Editing a nanobody against a DUF2147 domain-containing protein

Our target was a DUF2147 domain-containing protein from Rhodobacterales.

Target sequence: MLALPVQADVVHGVWQTQPDDKGQIGHVRISDCGAALCGTIVRAYDKTGNEITTKNVGKQIVSKMTPTAGGAYEGRVLVPKFNRSLNGKMEVKGKRLKISGCLLGICNSRTWIRVN

Starting nanobody, numbered sequentially rather than by an antibody scheme: QVQLQESGGGLVEAGGSLRLSCLGSGLVSDLFAMGWFRQAPGKEREFVASIYWDSGSTNYADSVKGRFTISRDNAKNTVYLQMSSLKPEDTAVYYCAGQVLARFAVWGQGTQVTVSS

In silico complex, binder last:
């Protein structure tokens, strides 16, 4: 039986989101989903730092992320507040992960920090 | 490691104003946010306000919205709480706190604010 260690992608792990308009933050696990990378909300916290349960825990908010030239990833991001999927990009720099999404030429980015 | 030191507390008349300061030392930029909590005698410590390093976004407890303003000076590693329209129920020890990832886990020693009627 040949079992080789799976080399972790630099983006694998758990990442903390920036706060939303209510001050809530999430922890998102990024891992393999087939030939791509996906990210699922695994925990949420309120503005006071207490863990909470929301409808968003369990949602896949990053999907279909595949490598591009230059070390970034392109795929889809879901904005849970509006239930809207966008063209997305992500890029790791150290302990920070830049997540970007664009719709109709309007682009926004957020920075997530590594929890792992 | 990060250390936090509050200042600016004191005695003030109802309706008055005070500005609290929190000086951070050490790796302050490693914090997710800094904020203020308060604890009145016989009560649990409660959230007052916070400000995030990356975005500058702020959060407030409902009881202080419109009266208190949190701000920061990045060059001085200092966070401020401007308190206006103070009420006797604002009397408490005010603690500066640092958010390490999801939890507020770094705390100052506290500064007393007393609002007389």
């Amino acid at each position: 039986m040949l079992a080789l260690p799976v080399q972790a992608d630099v983006v694998h792990g758990v990442w903390q989101t920036q706060p939303d308009d209510k001050g809530q933050i999430g922890h998102v696990r990024i891992s393999d989903c087939g030939a791509a990378l996906c990210g699922t909300i695994v925990r949420a916290y309120d503005k006071t730092g207490n863990e909470i349960t929301t409808k968003n825990v369990g949602k896949q908010i990053v999907s279909k992320m595949t490598p591009t030239a230059g070390g970034a990833y392109e795929g889809r991001v879901l904005v849970p507040k509006f239930n809207r999927s966008l063209n997305g990009k992500m890029e790791v720099k150290g302990k920070r992960l830049k997540i970007s999404g664009c719709l109709l030429g309007i682009c926004n980015s957020r920075t997530w920090i590594r929890v792992n | 490691q990060v250390q936090l030191q509050e200042s600016g507390g004191g005695l003030v008349e109802a309706g008055g104003s005070l500005r609290l300061s929190c000086l951070g030392s050490g790796l302050v930029s490693d914090l997710f946010a800094m904020g203020w909590f308060r604890q009145a005698p016989g009560k649990e410590r409660e959230f007052v306000a916070s400000i995030y390093w990356d975005s500058g976004s702020t959060n407030y407890a409902d009881s202080v919205k419109g009266r208190f303003t949190i701000s920061r000076d990045n060059a001085k590693n200092t966070v401020y709480l401007q308190m206006s329209s103070l009420k006797p129920e604002d009397t408490a020890v005010y603690y500066c706190a640092g958010q390490v990832l999801a939890r507020f886990a770094v705390w100052g020693q506290g500064t007393q604010v007393t609002v007389s009627s």

Every structure and binding outcome here was predicted by a computer model, not measured.

1. We begin with Ala102Asn, in the binder's CDR3 loop. The alanine made a backbone hydrogen bond to target Gln16 and rested against target Tyr45. Computed binding went up, and this variant became the parent, the design on which further edits were made. Asparagine kept those contacts and also reached target His27, so its longer side chain probably helped by covering a little more surface.

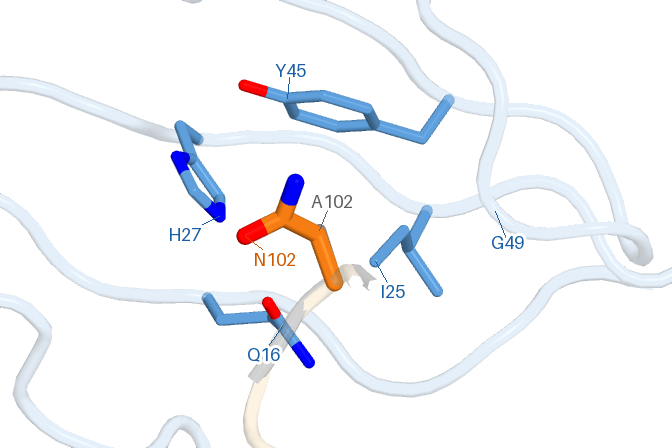
Ala102Asn, with the old side chain in gray, the new one in orange, and target residues including Gln16, His27 and Tyr45 in blue. These views use one predicted model apiece and draw its polar contacts as dashes; only those that persist from model to model count as bonds in the text.

2. Further along CDR3, Phe104Leu replaced a ring that lay against target Thr48. Computed binding went down sharply, and the parent was kept. The variant could not be placed reliably on the target, so we have no new contacts to inspect. Leucine is also hydrophobic, which suggests that the ring's size or flat shape mattered.

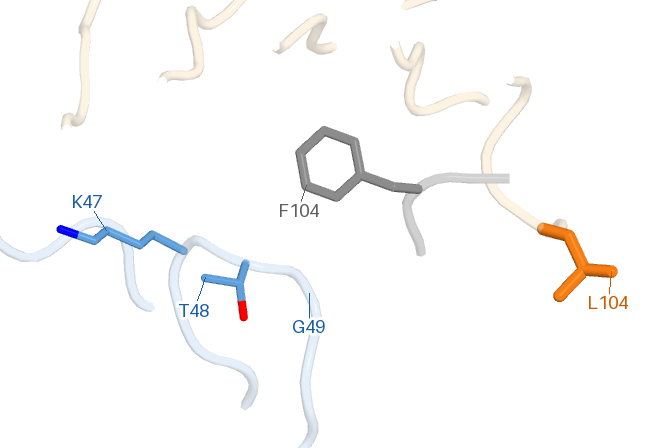
Phe104Leu, overlaid on the parent's pose, beside target Lys47, Thr48 and Gly49.

3. This round combined Ser50Asp/Tyr52Gly/Leu101Ser. In the binder's CDR2, Ser50 grazed target Lys47, while Tyr52 touched target Pro19 and hydrogen-bonded to the Gly23 backbone. In CDR3, Leu101 lay against target Ile113 and Val115 and made a backbone hydrogen bond to Gln16. The set was predicted to be severely damaging and was dropped. No dependable complex emerged. Removing large packing side chains was a plausible cause, though no single edit can be blamed.

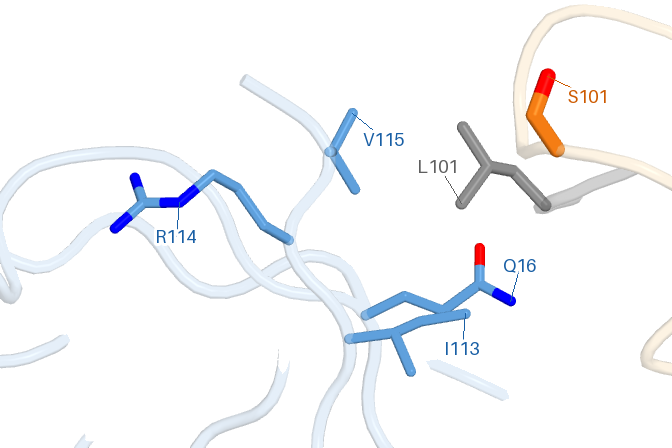
Leu101Ser, superimposed on the parent's pose, with target Gln16, Ile113 and Val115.

4. Now to CDR1 and Phe32Val. The binder's phenylalanine sat on a hydrophobic patch formed by target Pro19, Ile25 and Ile113. Computed binding went far down, so Phe32 stayed. The binding arrangement became uncertain, perhaps because valine, short and branched near the backbone, could not span that patch.

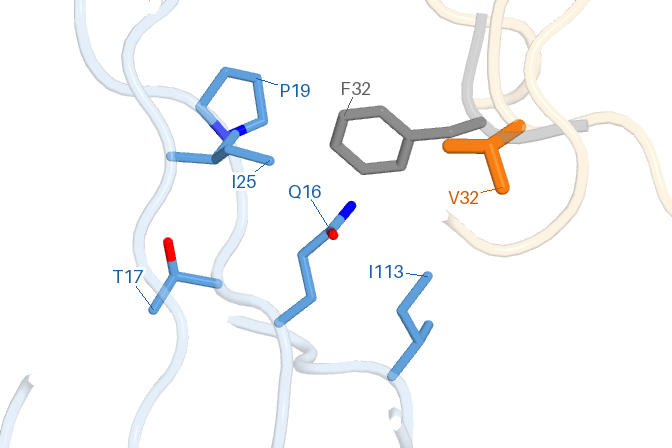
Phe32Val, laid onto the parent's pose, near target Pro19, Ile25 and Ile113.

5. Phe32Leu put a longer aliphatic side chain in place of the same ring, which touched target Pro19, Ile25 and Ile113. This too was predicted to be highly damaging and was discarded. Again there was no trustworthy placement. Taken with valine, it suggested that hydrophobicity alone could not replace a broad aromatic face.

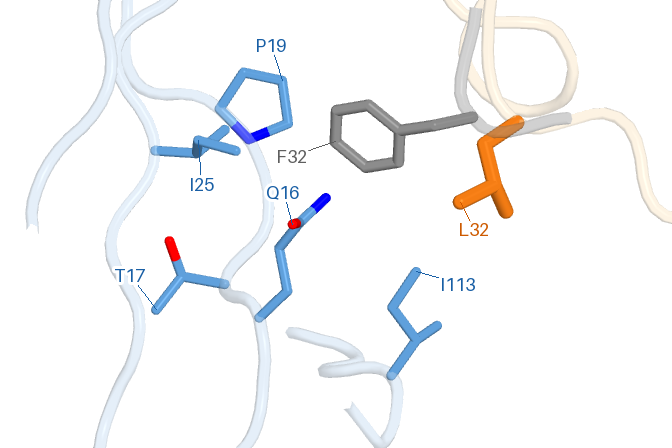
Phe32Leu, overlaid on the parent's pose, with target Pro19, Ile25 and Ile113.

6. Next came Tyr52Leu/Asp54Tyr/Leu101Met. Binder Tyr52 contacted target Pro19 and Gly23, Asp54 formed a salt bridge with target Arg96, and Leu101 engaged target Gln16, Ile113 and Val115. Computed binding went down steeply, leaving the parent in place. No convincing orientation was found. Tyrosine cannot supply the negative charge for that salt bridge, but the cost could not be separated from that of the other edits.

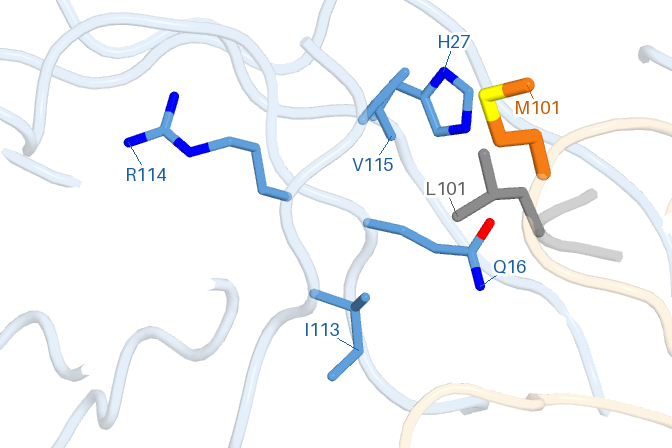
Leu101Met with target Gln16, His27, Ile113 and Val115.

7. In Phe32Tyr/Ser55Glu/Ala105Pro, only binder Phe32 had steady partners beforehand, namely target Pro19, Ile25 and Ile113. The combination was predicted to be very damaging and was set aside. Its position on the target was unresolved. A hydroxyl may have suited the hydrophobic patch poorly, although the added charge or a proline's constraint on CDR3 could also have been responsible.

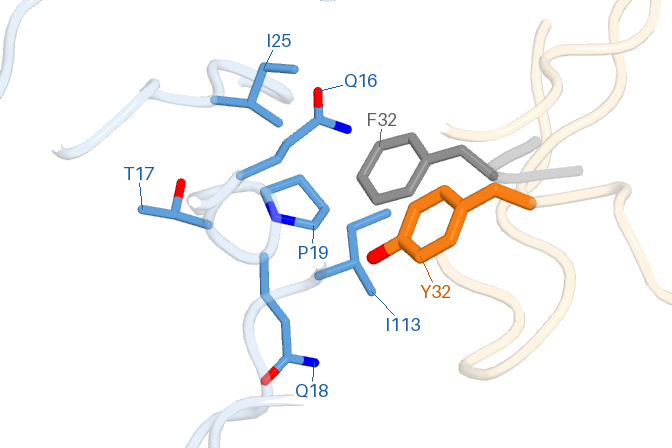
Phe32Tyr, superimposed on the parent's pose, near target Pro19, Ile25 and Ile113.

8. Phe104Asn exchanged the binder's ring on target Thr48 for a small polar amide. Computed binding went down a long way, and phenylalanine was retained. The variant had no reliable bound structure. With both leucine and asparagine falling short, the aromatic surface itself seemed important.

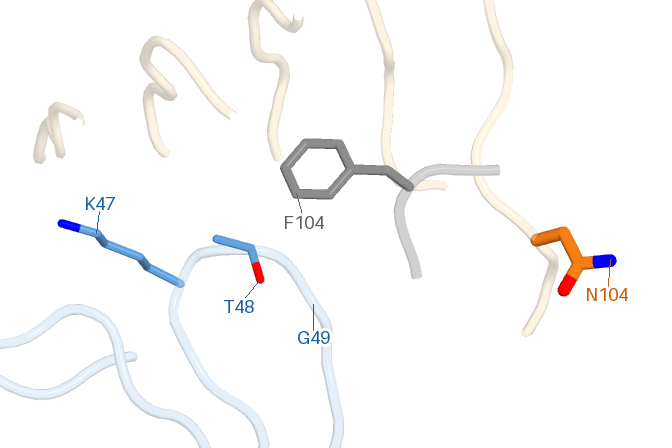
Phe104Asn, laid onto the parent's pose, beside target Lys47, Thr48 and Gly49.

9. With Tyr52Arg, a flexible, positive side chain replaced the ring that touched target Pro19 and hydrogen-bonded to the Gly23 backbone. The edit was predicted to be strongly damaging and was not kept. New contacts could not be assigned, but a charged group was probably a poor partner for proline's nonpolar ring.

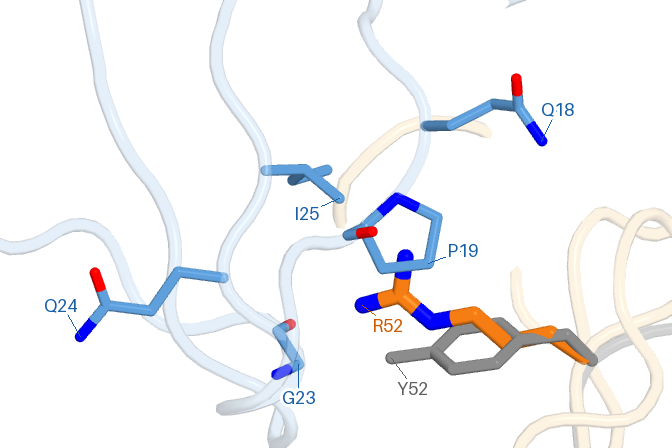
Tyr52Arg, overlaid on the parent's pose, with target Pro19, Gly23 and Ile25.

10. Consider Phe32Met/Asn59Tyr/Asn102Ser. In the parent, Phe32 covered target Pro19, Ile25 and Ile113, Asn59 in CDR2 touched target Lys47, and Asn102 met target Gln16, His27 and Tyr45. Computed binding went down heavily, and the parent stood. Met32 retained only Ile113, and Ser102 lost His27. Tyr59, however, kept Lys47 and gained target Pro19, Lys22 and Gly23, plus a hydrogen bond to the Asp20 backbone. The losses apparently outweighed anything those additions offered.

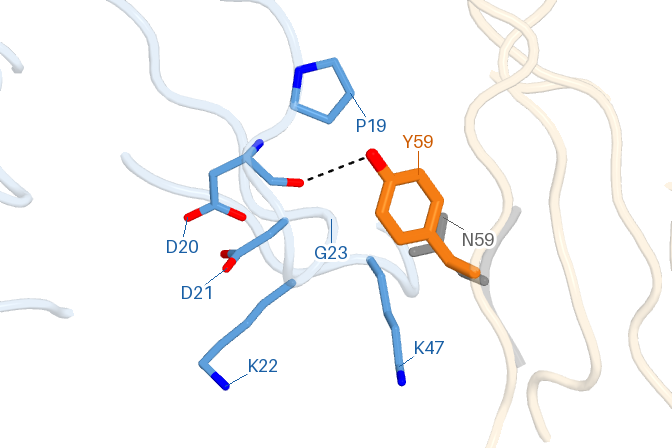
Asn59Tyr among target Pro19, Asp20, Lys22, Gly23 and Lys47.

11. Asn59Tyr then appeared alone, replacing the asparagine that leaned on target Lys47. Computed binding went up, giving us a new parent. Tyrosine again contacted target Pro19, Lys22, Gly23 and Lys47 and hydrogen-bonded to the Asp20 backbone. A large ring with a polar tip likely suited this loop surface, which offered both packing and exposed backbone. Notice that the companion edits in the previous round had masked a useful change.

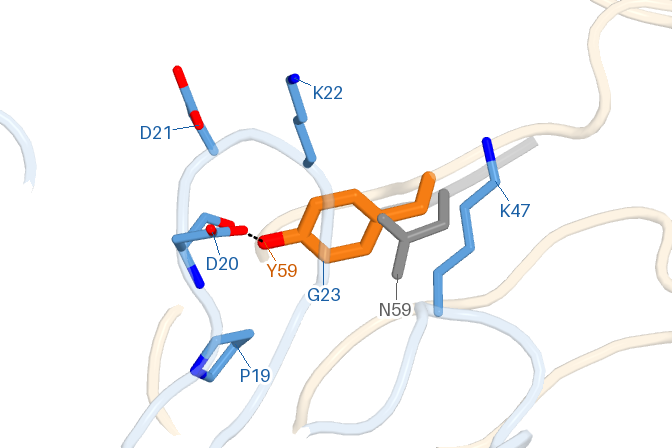
Asn59Tyr beside the target loop from Pro19 to Gly23, and target Lys47.

12. Back in CDR3, Gln99Arg lengthened a residue that only brushed target Gly49. It was predicted to be tolerated, with essentially no change, so the parent remained. Arginine formed a hydrogen bond to the backbone of target Asp46, while binder Phe32 lost its contact with target Pro19. The gain and the loss may have cancelled.

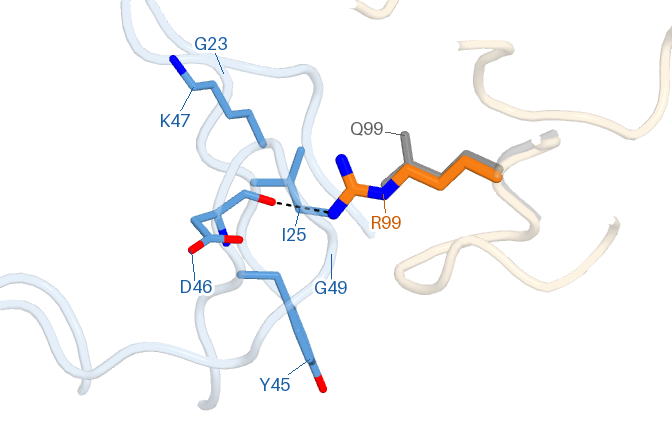
Gln99Arg with target Tyr45, Asp46, Lys47 and Gly49.

13. Tyr52Asn changed a binder residue whose steady partner, in this parent, was target Pro19. Computed binding went down markedly, and the edit was rejected. Asparagine still touched Pro19, so the contacts did not explain the drop. Possibly a small polar group covered the proline less effectively.

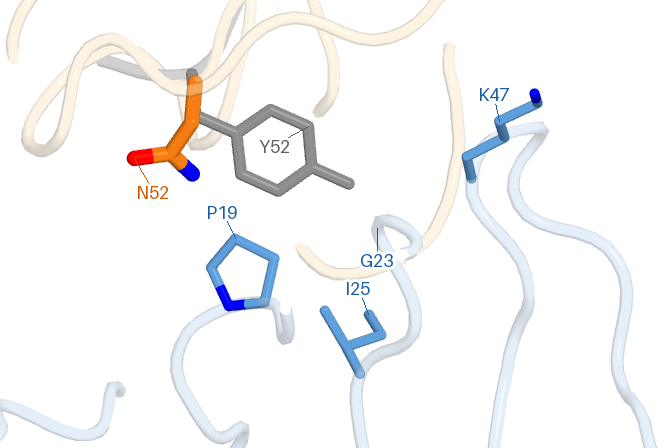
Tyr52Asn near target Pro19, Gly23, Ile25 and Lys47.

14. The next round brought Tyr52Ile/Gln99Arg/Asn102Ala. Binder Tyr52 rested on target Pro19, Gln99 skimmed target Gly49, and Asn102 contacted target Gln16, His27 and Tyr45. Together the edits were predicted to be advantageous, and all passed into the new parent. Ile52 kept Pro19, Arg99 hydrogen-bonded to the target's Asp46 backbone, and the restored Ala102 kept Gln16 and Tyr45 while giving up His27. This time Arg99 coexisted with binder Phe32's contact on Pro19. Compact hydrophobic packing and the added hydrogen bond may have worked together, but the credit belongs to the set.

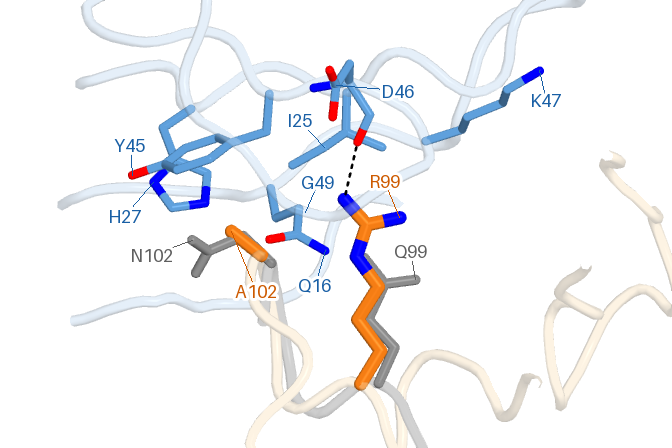
Asn102Ala and Gln99Arg with target Gln16, His27, Tyr45 and Asp46.

15. Leu101Glu introduced a negative charge where the binder's leucine lay against target Ile113 and Val115 and made its backbone hydrogen bond to Gln16. Computed binding went down, and leucine stayed. Glutamate preserved the backbone bond but lost the packing, presumably because a carboxylate was ill matched to those nonpolar strand residues.

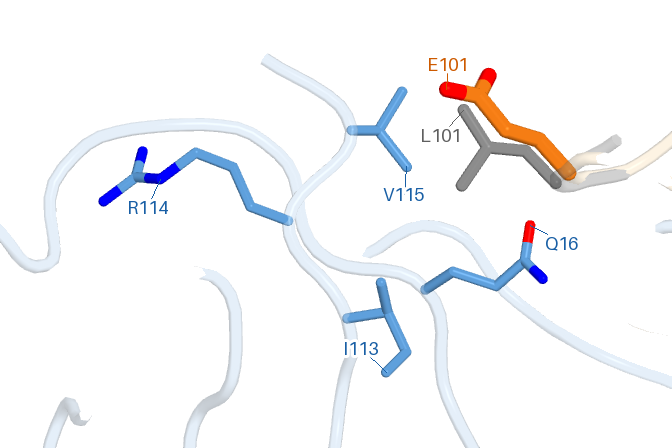
Leu101Glu beside target Gln16, Ile113, Arg114 and Val115.

16. Tyr59Gly/Arg103Asp/Phe104Arg altered both CDR2 and CDR3. Tyr59 engaged target Pro19, Asp20, Lys22, Gly23 and Lys47, Arg103 lightly touched target Tyr45, Gly49 and Glu51, and Phe104 sat on target Thr48. Predicted to be severely damaging, the set went no further. It yielded no credible docking arrangement. Losing the aromatic rings was a likely cause, though the charge reversal could have contributed.

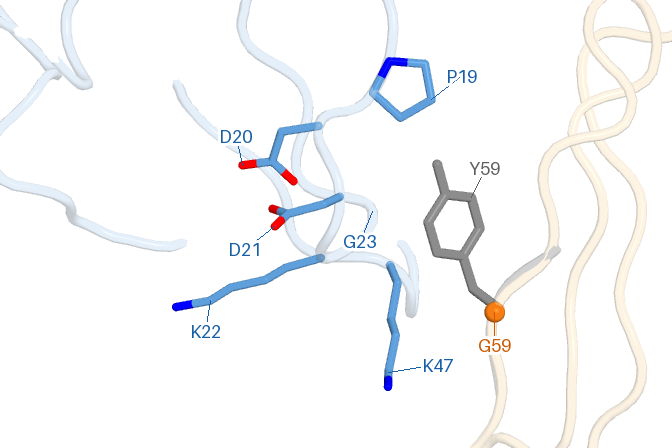
Tyr59Gly, superimposed on the parent's pose, with target Pro19 through Gly23 and Lys47.

17. Tyr59Asp placed a short acid where the binder's ring bridged target Lys47 and the loop from Pro19 to Gly23. Computed binding went far down, so the parent was unchanged. Aspartate touched only Lys47, losing the loop packing and the hydrogen bond to Asp20. A close approach between the positive charges of binder Lys65 and target Lys47 also disappeared, but any relief seemed too small to make up for the lost reach.

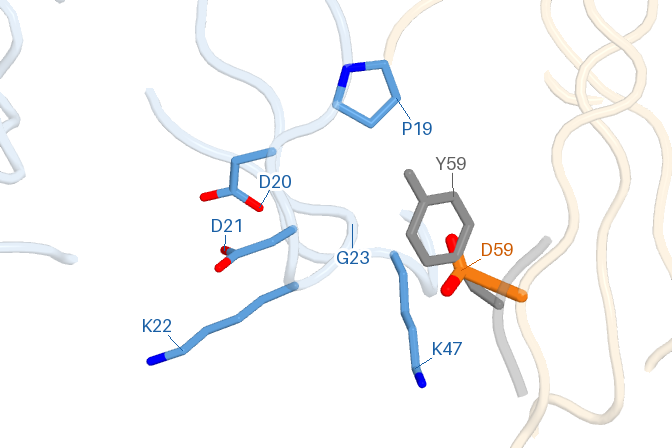
Tyr59Asp near target Pro19, Asp20, Lys22, Gly23 and Lys47.

18. In Phe32Tyr/Asp54Glu/Tyr59His, each binder residue gave way to a chemical relative. Phe32 had covered target Pro19, Ile25 and Ile113, Asp54 had paired with target Arg96, and Tyr59 had spanned target Lys47 and the Pro19 loop. Computed binding went down sharply, and the parent was retained. Glu54 maintained the salt bridge, but Tyr32 held only Ile113, and His59 only Gly23 and Lys47. The thinner contacts at both rings offered the likeliest explanation, without telling us which mattered more.

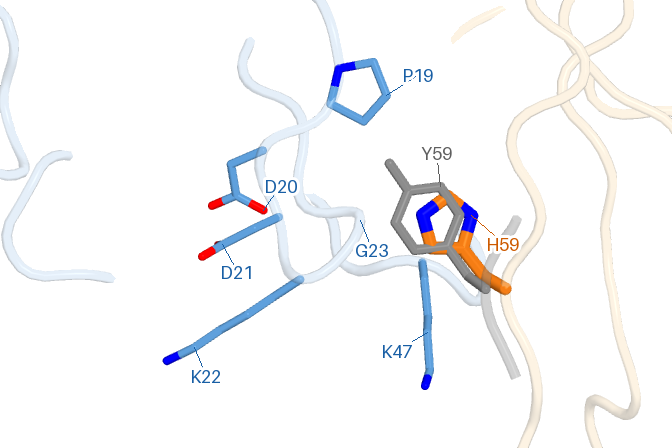
Tyr59His with target Pro19, Asp20, Lys22, Gly23 and Lys47.

The best design overall came from round 14. It carried Tyr52Ile/Asn59Tyr/Gln99Arg, with position 102 back at its original alanine. Its computed binding was far above that of the starting nanobody, and its interface was predicted with confidence.

Final sequence: QVQLQESGGGLVEAGGSLRLSCLGSGLVSDLFAMGWFRQAPGKEREFVASIIWDSGSTYYADSVKGRFTISRDNAKNTVYLQMSSLKPEDTAVYYCAGRVLARFAVWGQGTQVTVSS

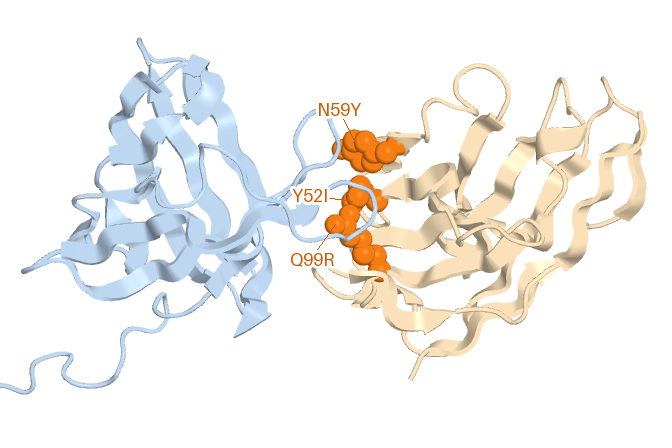
The whole final complex, with the target in pale blue, the binder in pale orange, and side chains that differ from the start as orange spheres.

So what did this target want from a binder? Above all, the predictions favored well-fitted aromatic side chains: phenylalanine at 32 across target Pro19, Ile25 and Ile113, phenylalanine at 104 against target Thr48, and tyrosine at 59 reaching from target Lys47 to the Asp20 backbone. They also favored leucine at 101 on target Ile113 and Val115, and substantial nonpolar surface at 52 against target Pro19, supplied by tyrosine or, within the final combination, isoleucine.

Around that core, binder positions 101 and 102 made backbone hydrogen bonds to target Gln16, with either alanine or asparagine workable at 102. Binder Arg99 bonded to the target's Asp46 backbone, although alone it brought no predicted gain. Binder Asp54 provided an acid for target Arg96, but was never changed in isolation. The framework also took part, through Phe47 on target Lys47 and Thr48 and a backbone hydrogen bond from Tyr60 to that lysine. Neither was edited, nor was binder Lys65, whose like charge remained near target Lys47.

The predictions argued against replacing the rings at 32, 59 or 104 with smaller side chains, putting arginine or asparagine at 52, and placing an acid at 101. They favored keeping the target's hydrophobic surfaces covered while extending the binder toward the exposed backbone of its loops.